# Shaping a helical minibinder for a Yarrowia protein

A phenylalanine sat on a surface strand of the target, a putative gamma-glutamylcyclotransferase from Yarrowia, offering an aromatic ring among polar neighbours. A 65-residue minibinder laid its second helix across that ring, while its first helix followed an adjacent loop and strand. Every structure and binding outcome described here was predicted by computation, not measured.

Target sequence: MSPPNSNLIVIAPQNPPTQNSPYSLLRRKRMSTAFFYGTLTRPEVLGRVIANSFEVPAHVKVSPATLHDHVRYHVKNRDYPGVIAKSGASVQGTVAFNLSDSDVAKLDVFEGEDYKRVVVDVDVDGTKVPAHLYLWIGGEDRLDDKEWDVNVFVKEKMDSWLYEELGVHVKTRE

Starting binder: MDQVVSDLMETIRDLAVRLFDLKQPEGLSPAEDKEYDVLFNSIDSLLPILREALKIRAAERAANQ

The predicted pose of the binder on its target:
Amino acid sequence: MSPPNSNLIVIAPQNPPTQNSPYSLLRRKRMSTAFFYGTLTRPEVLGRVIANSFEVPAHVKVSPATLHDHVRYHVKNRDYPGVIAKSGASVQGTVAFNLSDSDVAKLDVFEGEDYKRVVVDVDVDGTKVPAHLYLWIGGEDRLDDKEWDVNVFVKEKMDSWLYEELGVHVKTRE
Amino acid sequence: MDQVVSDLMETIRDLAVRLFDLKQPEGLSPAEDKEYDVLFNSIDSLLPILREALKIRAAERAANQ
Repeated sequence: MSPPNSNLIVIAPQNPPTQNSPYSLLRRKRMSTAFFYGTLTRPEVLGRVIANSFEVPAHVKVSPATLHDHVRYHVKNRDYPGVIAKSGASVQGTVAFNLSDSDVAKLDVFEGEDYKRVVVDVDVDGTKVPAHLYLWIGGEDRLDDKEWDVNVFVKEKMDSWLYEELGVHVKTRE
Repeated sequence: MDQVVSDLMETIRDLAVRLFDLKQPEGLSPAEDKEYDVLFNSIDSLLPILREALKIRAAERAANQ
């Protein structure tokens, strides 16, 4: 299952509060910081995955960031990349703060089994910031030695990917 | 300006580490929730300030070259 093509963004409605409402005992869920280096660097994609929206939700704050000692390669026969460790190389991407547990769960589903969430330091304007990274574990034989280019994705693939490959949510707006 | 940038970077790093480590499997208590908001809002406020300080330092260095 490819992460970009198999994402299902389903938000089940919560039951309304009752007399013994769990909402009276509700605590804020855990929040996380994550670094993105591929399609999720685009607000349109990130917003779609975590909120079924073309915009990143207001609770998430995004900044440019660099991941050192890693390289971003194109995944063979796919429109998305994988990142692996490589001394001396760097990857330009984004860091997202204040991701909820629900946001992270949707991201984990979106990324799927070819990626593993690990903790790294990312560089935000010269400052080291800890963040989750979706490290490629699908095997280096499935990666091209060609670096993945987000600008090509945006120019050639993103609109099709957003509207045709993410499901049937458009039907409910009518 | 070098000291201002260094202080901002160190402060933001410390806040980001604490923010990342502030998590509980059952969710945040009210006190932890307040601490989280302070940490997050501090980072959100300080990052633009650091970016501006870096621009000023770069301009000063270019003018001195």

Each design was made from the best binder so far, called the parent, and all changes were in the binder.

## The second helix and the connecting loop

There was reason to expect that Leu50→Trp made binding much weaker. Leu50, on the second helix, had rested against the target's loop residue Asp125. With tryptophan, the binder could not be placed reliably, perhaps because the indole was too bulky to fit beside that loop.

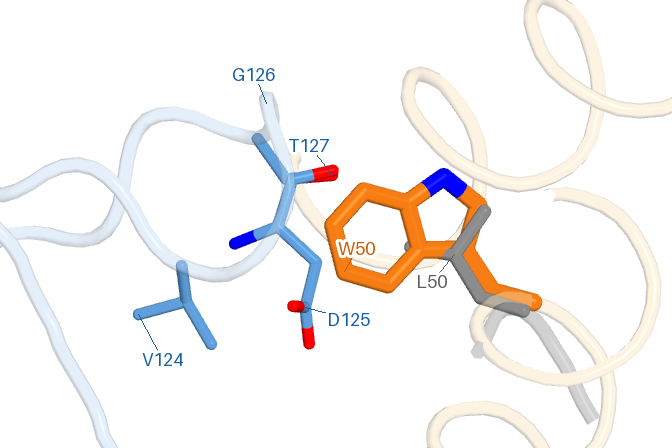
Leu50→Trp overlaid on the parent's pose, with the old side chain gray, the new one orange and target residues Val124 to Thr127 blue. The close-ups each come from a single predicted structure, whose polar contacts are dashed; the description keeps to bonds found in a majority of the models.

The Leu28→Asn form was predicted to perform worse than the parent. In the loop connecting the helices, Leu28 had made a backbone-to-backbone hydrogen bond with target Arg28. Asparagine only grazed target Arg27 and Arg30, and binder Ile43 lost its packing on target Phe97. Asparagine's different backbone preferences may have reshaped the loop.

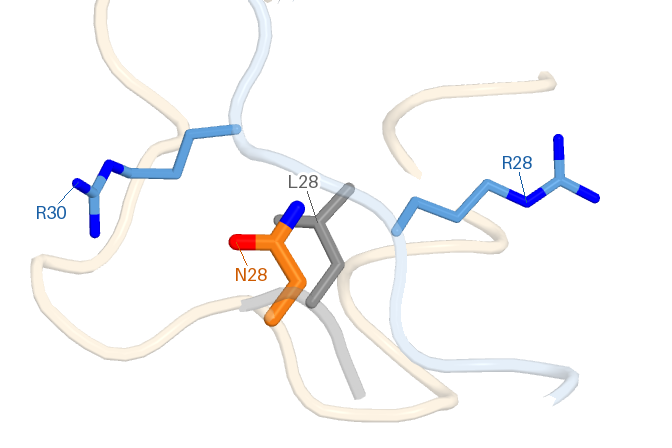
Leu28→Asn beside target Arg28 and Arg30.

Under Lys23→Asp, the computed affinity moved downward. Lys23, at the end of the first helix, had only brushed target Arg30, and the aspartate form had no dependable pose. An acid near an arginine might have seemed attractive, and the contacts did not explain the loss.

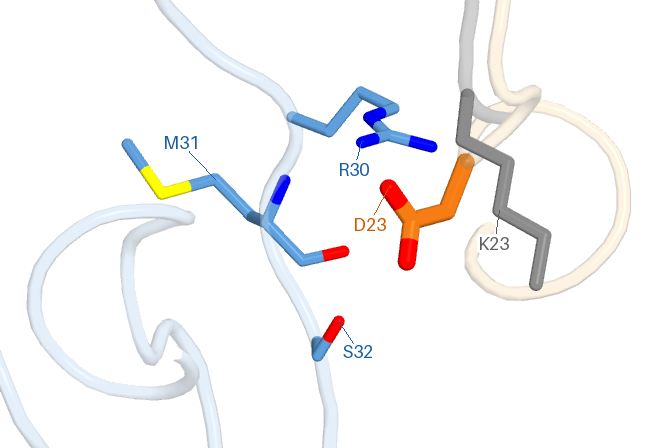
Lys23→Asp overlaid on the parent's pose, near target Arg30, Met31 and Ser32.

Leu47→Asn likely gave a far poorer binder than the parent. From the second helix, Leu47 had lightly touched target Ser63, Phe97, Val124 and Asp125. No convincing complex emerged with asparagine, whose amide may have been shielded from water without finding hydrogen-bond partners.

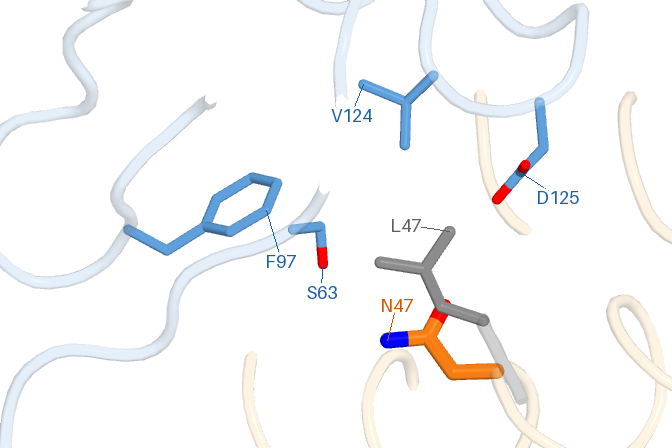
Leu47→Asn overlaid on the parent's pose, among target Ser63, Phe97, Val124 and Asp125.

Much weaker binding was to be expected from Ser29→Gln together with Phe40→Leu. The binder's loop residue Ser29 had just reached target Arg27, whereas Phe40, on the second helix, had packed against target Lys61, Phe97 and Asn98. The new design's placement was uncertain. Losing the broad aromatic face was a plausible cause, but neither change was tested alone.

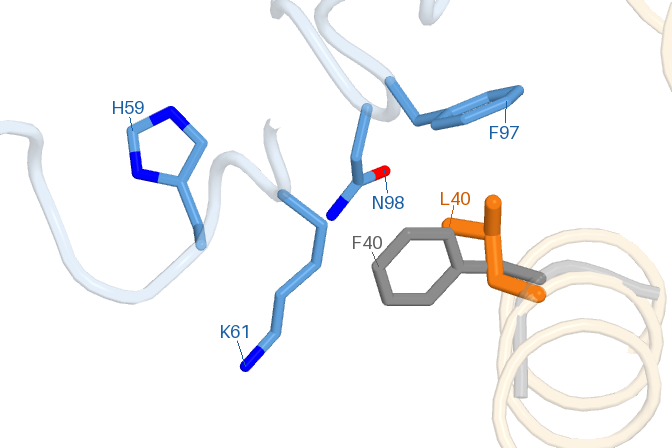
Phe40→Leu overlaid on the parent's pose, facing target His59, Lys61, Phe97 and Asn98.

Against the target, the Asp37→Tyr form was modelled as far worse than the parent. Asp37, on the second helix, had held no lasting contact with the target, and the tyrosine form could not be positioned with confidence. The contacts offered no explanation.

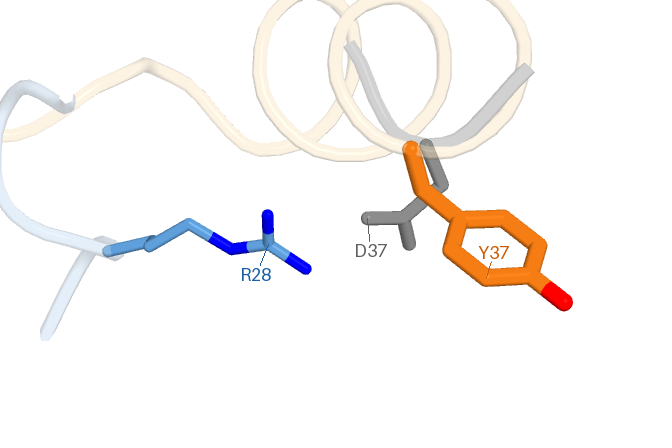
Asp37→Tyr overlaid on the parent's pose, near target Arg28.

## Around the target's Asp125 loop

With Met9→Gln, predicted affinity rose sharply, and this design became the parent. Met9, on the first helix, had simply leaned on target Gly126. Glutamine kept that contact, packed against target Thr127, and added hydrogen bonds to the backbone of target Asp125 and, through a backbone group, to Thr127. Binder Glu26 also settled against target Arg27. Loops often leave backbone groups unpaired, which probably made an amide a better partner here than a thioether.

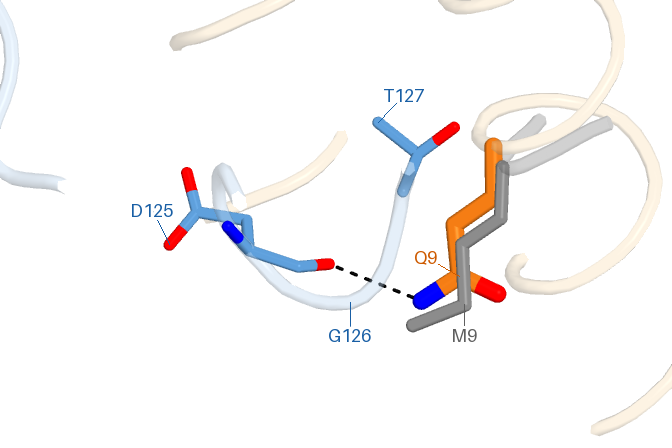
Met9→Gln against target Asp125, Gly126 and Thr127.

Leu47→Ile left the binder likely on par with the parent and was not kept. Leucine's glancing contacts gave way to firmer packing on target Phe97. Set beside the asparagine result, this suggested that hydrophobic character mattered more at position 47 than the branching of the side chain.

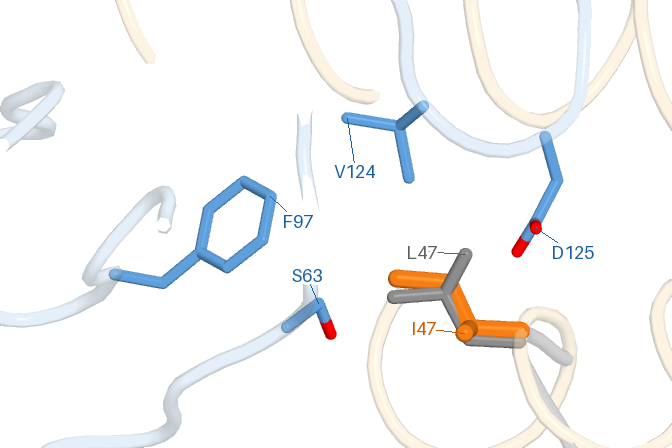
Leu47→Ile among target Ser63, Phe97, Val124 and Asp125.

There were grounds to expect that Gln9→Met with Arg51→Glu weakened binding greatly. The first change removed the amide that had bonded to the target's loop. The second replaced a salt bridge from the second helix to target Asp125 with a like charge. No reliable pose remained. Giving up glutamine was presumably costly in itself, and repulsion may have added to the damage.

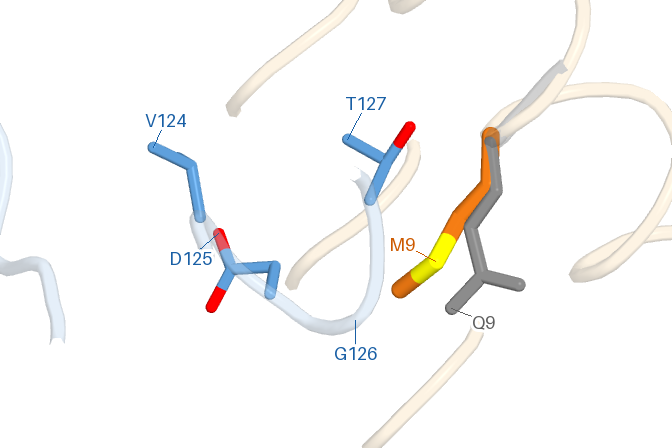
Gln9→Met overlaid on the parent's pose, beside target Val124 to Thr127.

## From the target's Arg28 to Phe97 and Lys61

The Asp33→Leu form performed worse than the parent in the predictions. Asp33, early in the second helix, had lain against target Arg28 and formed a salt bridge with it. Leucine merely skimmed target Leu26 and Lys29, and the binder shifted. Its Lys23, Glu26 and Leu28 lost their contacts with target Arg30, Arg27 and Arg28, respectively, so the acid had probably helped tether it to this basic stretch.

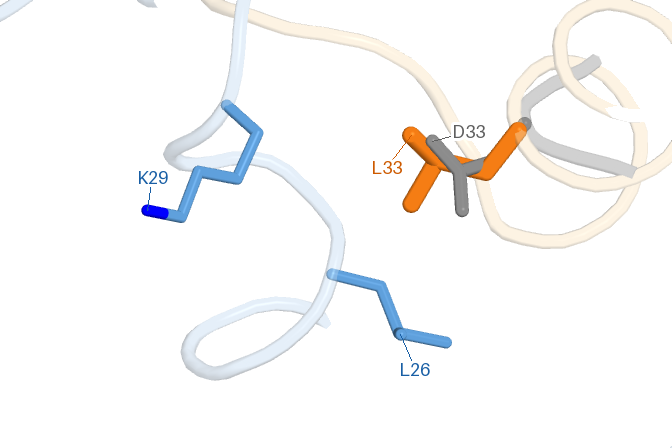
Asp33→Leu near target Leu26 and Lys29, with the parent overlaid on the new pose.

Under Tyr36→Ser, modelled affinity fell. Tyr36 had reached from the second helix to hydrogen-bond with target Asn98, while serine found no stable partner. Binder Lys23, Glu26 and Leu28 again lost their contacts with the target's arginines. Serine retained a hydroxyl, but apparently on too short a side chain to span the gap.

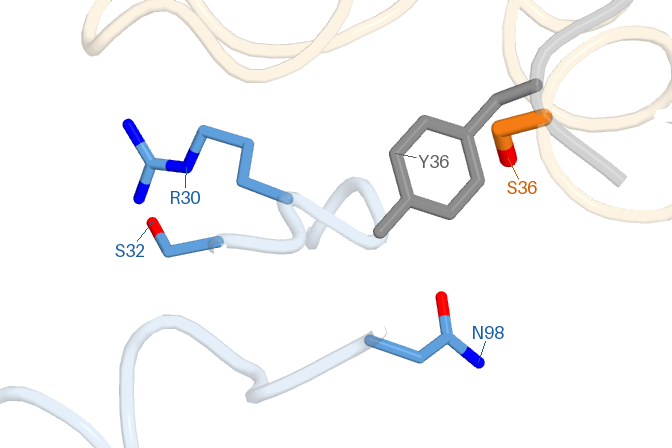
Tyr36→Ser near target Arg30, Ser32 and Asn98.

Leu19→Arg was predicted to make a poorer binder than the parent. Leu19, on the first helix, had sat at the fringe of target Thr33 and Phe97. Arginine hydrogen-bonded to target Asn98, but binder Tyr36 traded its own bond with Asn98 for one to the backbone of target Met31, and binder Ile43 came off Phe97. The new bond seemed to come at the expense of existing contacts.

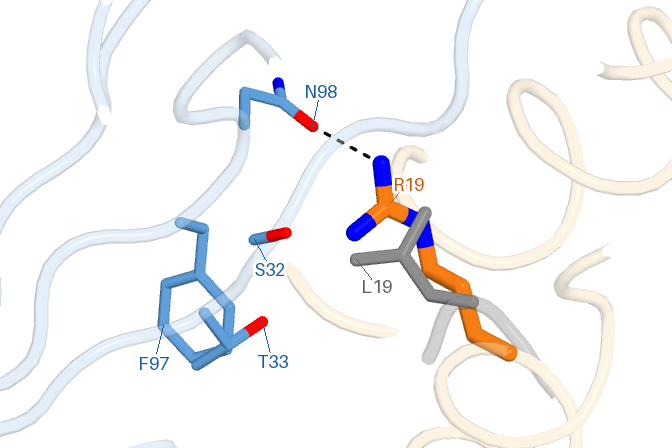
Leu19→Arg among target Ser32, Thr33, Phe97 and Asn98.

There was reason to expect stronger binding from Asp44→Met, which joined Gln9 in the parent. Asp44, midway along the second helix, had packed against target Lys61 and formed a salt bridge with it. Methionine gave up the charge pair but covered both Lys61 and target Phe97, although binder Ile43 lost its contact with that ring. Exposed salt bridges often contribute little, and a flexible nonpolar chain may have better suited the ring and the lysine's hydrocarbon stem.

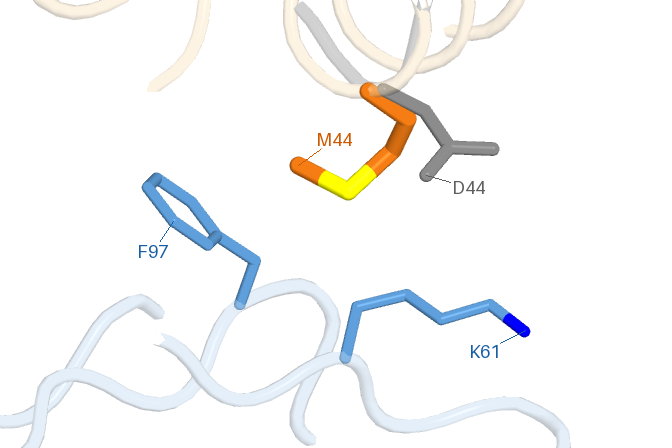
Asp44→Met against target Lys61 and Phe97, with the parent overlaid on the new pose.

## The first helix along the target's strands

The Phe20→Val form was computed to perform far worse than the parent. Phe20 had spread across target Thr33, Val119, Pro130, Ala131 and His132, of which valine reached only Pro130. Binder Arg13 gained a salt bridge to target Asp121 and a hydrogen bond to the backbone of target Lys128, while binder Gln9 and Arg51 lost hydrogen bonds to target Thr127 and Ser63, respectively. Valine was probably too short for the patch, and its beta branching is also unfavorable in helices.

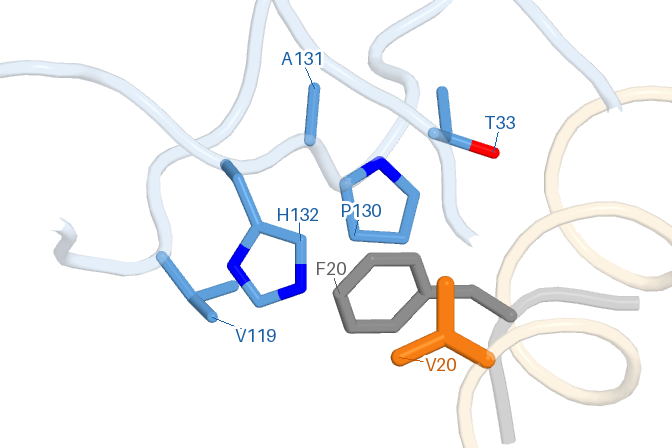
Phe20→Val over target Thr33, Val119, Pro130, Ala131 and His132.

Under Phe20→Leu, predicted affinity hardly moved, and phenylalanine stayed. Leucine held target Val119 as well as Pro130. Binder Arg13 made the same gains as in the valine design, and binder Gln24 added a backbone hydrogen bond to target Arg30. Gln9 lost its bond to target Thr127, and binder Ala16 left target Val129. The comparison with valine suggested that nonpolar reach counted for more than aromaticity.

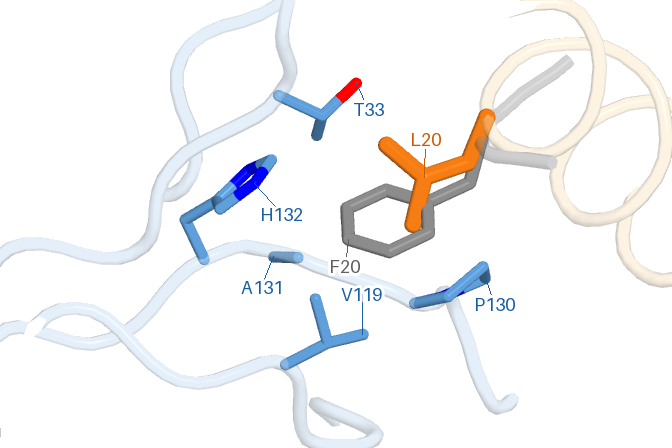
Phe20→Leu over target Thr33, Val119, Pro130, Ala131 and His132.

Lys23→Glu with Pro25→Lys gave what was predicted to be a better binder, and both changes were carried forward. In this parent, Lys23 had only skirted target Met31, Ser32 and His132. Glutamate packed against Met31 and Ser32 and hydrogen-bonded to the backbone and side chain of target Thr33. Loop position 25 grazed target Arg30 before and after, and binder Arg51 lost its bond to target Ser63. Glutamate may have reached partners that the shorter aspartate could not, though its contribution was not separated from that of Lys25.

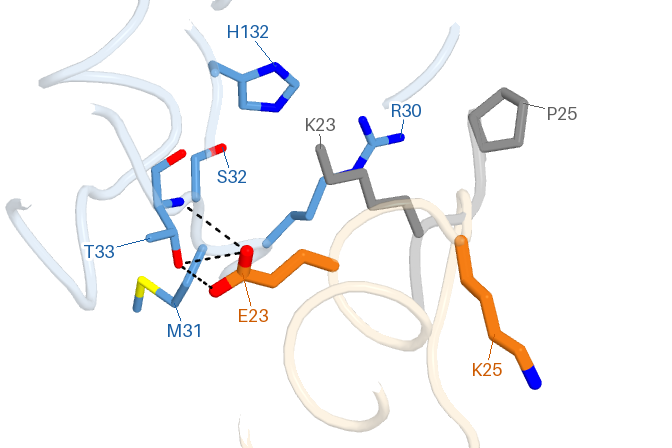
Lys23→Glu and Pro25→Lys beside target Arg30 to Thr33 and His132.

Arg13→Asp was expected to make binding neither stronger nor weaker, and it was not adopted. Arg13 had lain against target Lys128. Aspartate instead hydrogen-bonded to that residue's backbone and packed against target Thr127, while binder Gln9 lost its bond to Thr127 and binder Val17 left target Pro130. Gains and losses appeared to cancel despite the reversed charge.

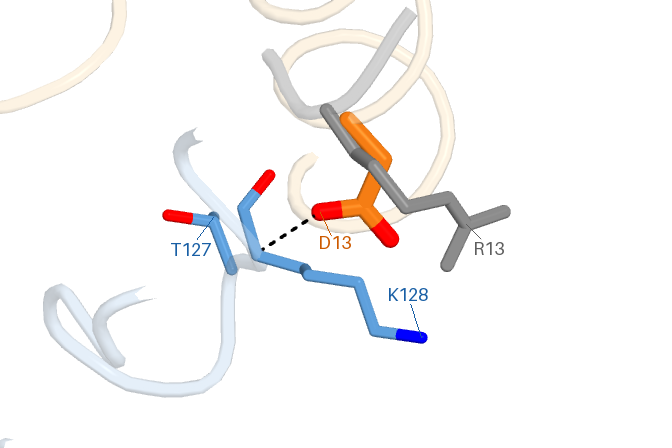
Arg13→Asp beside target Thr127 and Lys128.

The form carrying Glu23→Trp and Tyr36→His was predicted to fare far worse than the parent. Tryptophan lay across target Arg30, Met31, Ser32 and His132 and made a backbone hydrogen bond with Arg30, but glutamate's bonds to target Thr33 were gone. Histidine stayed against Met31 and bonded to its backbone in place of target Asn98. Binder Arg13 gained polar links to target Asp121 and Lys128, as did binder Arg51 to target Ser63. These additions seemingly could not replace the bonds to Thr33 and Asn98, though neither change could be blamed alone.

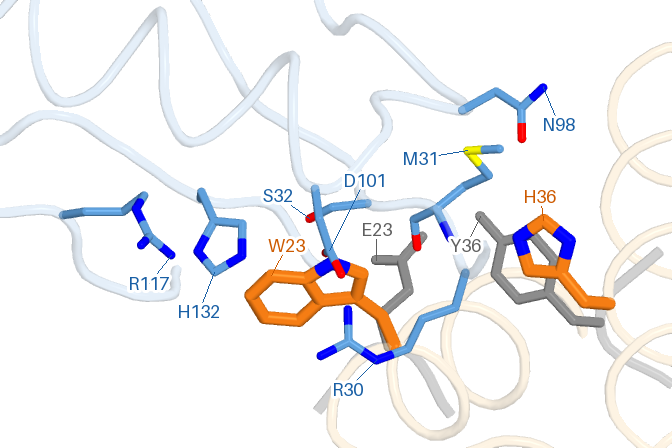
Glu23→Trp and Tyr36→His among target residues including Arg30, Met31, Ser32, Asn98 and His132.

With Gln24→Asn, modelled affinity stayed about level, and the parent was retained. Gln24, at the tip of the first helix, had made slight contact with target His132, and asparagine touched His132 and target Arg30 just as lightly. The length of the amide side chain seemed to matter little at this rim.

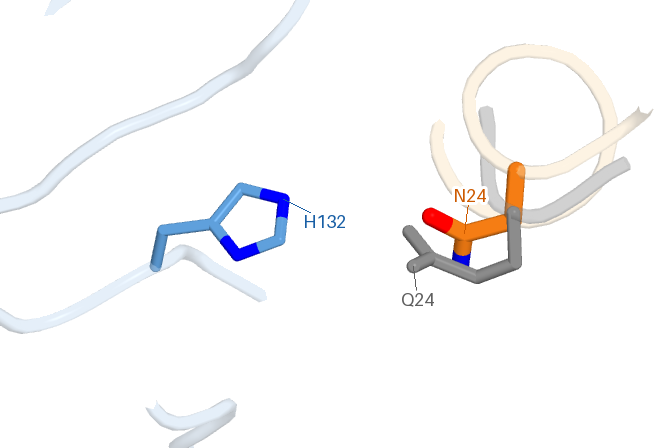
Gln24→Asn near target His132.

## The interface as a whole

The best design overall carried Met9→Gln, Lys23→Glu, Pro25→Lys and Asp44→Met. It was predicted to bind far better than the starting binder, and its interface was modelled with confidence.

Final binder: MDQVVSDLQETIRDLAVRLFDLEQKEGLSPAEDKEYDVLFNSIMSLLPILREALKIRAAERAANQ

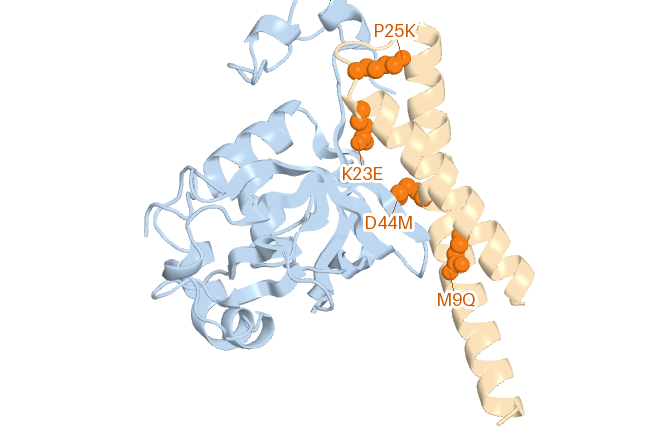
The final complex, with the target pale blue, the binder pale orange and the side chains that differ from the start as orange spheres.

On the binder's first helix, the predictions favored hydrogen-bonding side chains on either side of a nonpolar stretch. Glutamine at 9 suited the backbone of the target's Asp125 loop, and glutamate at 23, introduced with lysine at 25, engaged target Thr33. Between them, binder Ile12, Ala16 and Val17 followed the target strand from Thr127 to Pro130. Position 20 called for phenylalanine or leucine, long enough to reach target Val119, while positions 13 and 24 tolerated the changes tried.

On the second helix, the predictions favored hydrophobic cover around target Phe97 and Lys61. In the final model this came from binder Phe40, Ile43 and Met44, with leucine or isoleucine acceptable nearby at 47. Binder Tyr36 bonded to target Asn98 at one end, and at the other, binder Arg51 paired with target Asp125, flanked by Leu50 and Leu54.

The predictions disfavored tryptophan at binder position 50, tyrosine at 37, arginine at 19, asparagine at 28 or 47, leucine in place of the acid at 33, and short side chains at 20, 23 or 36. Leucine at 40, glutamate at 51, tryptophan at 23 and histidine at 36 also warranted caution, though each appeared only alongside another change.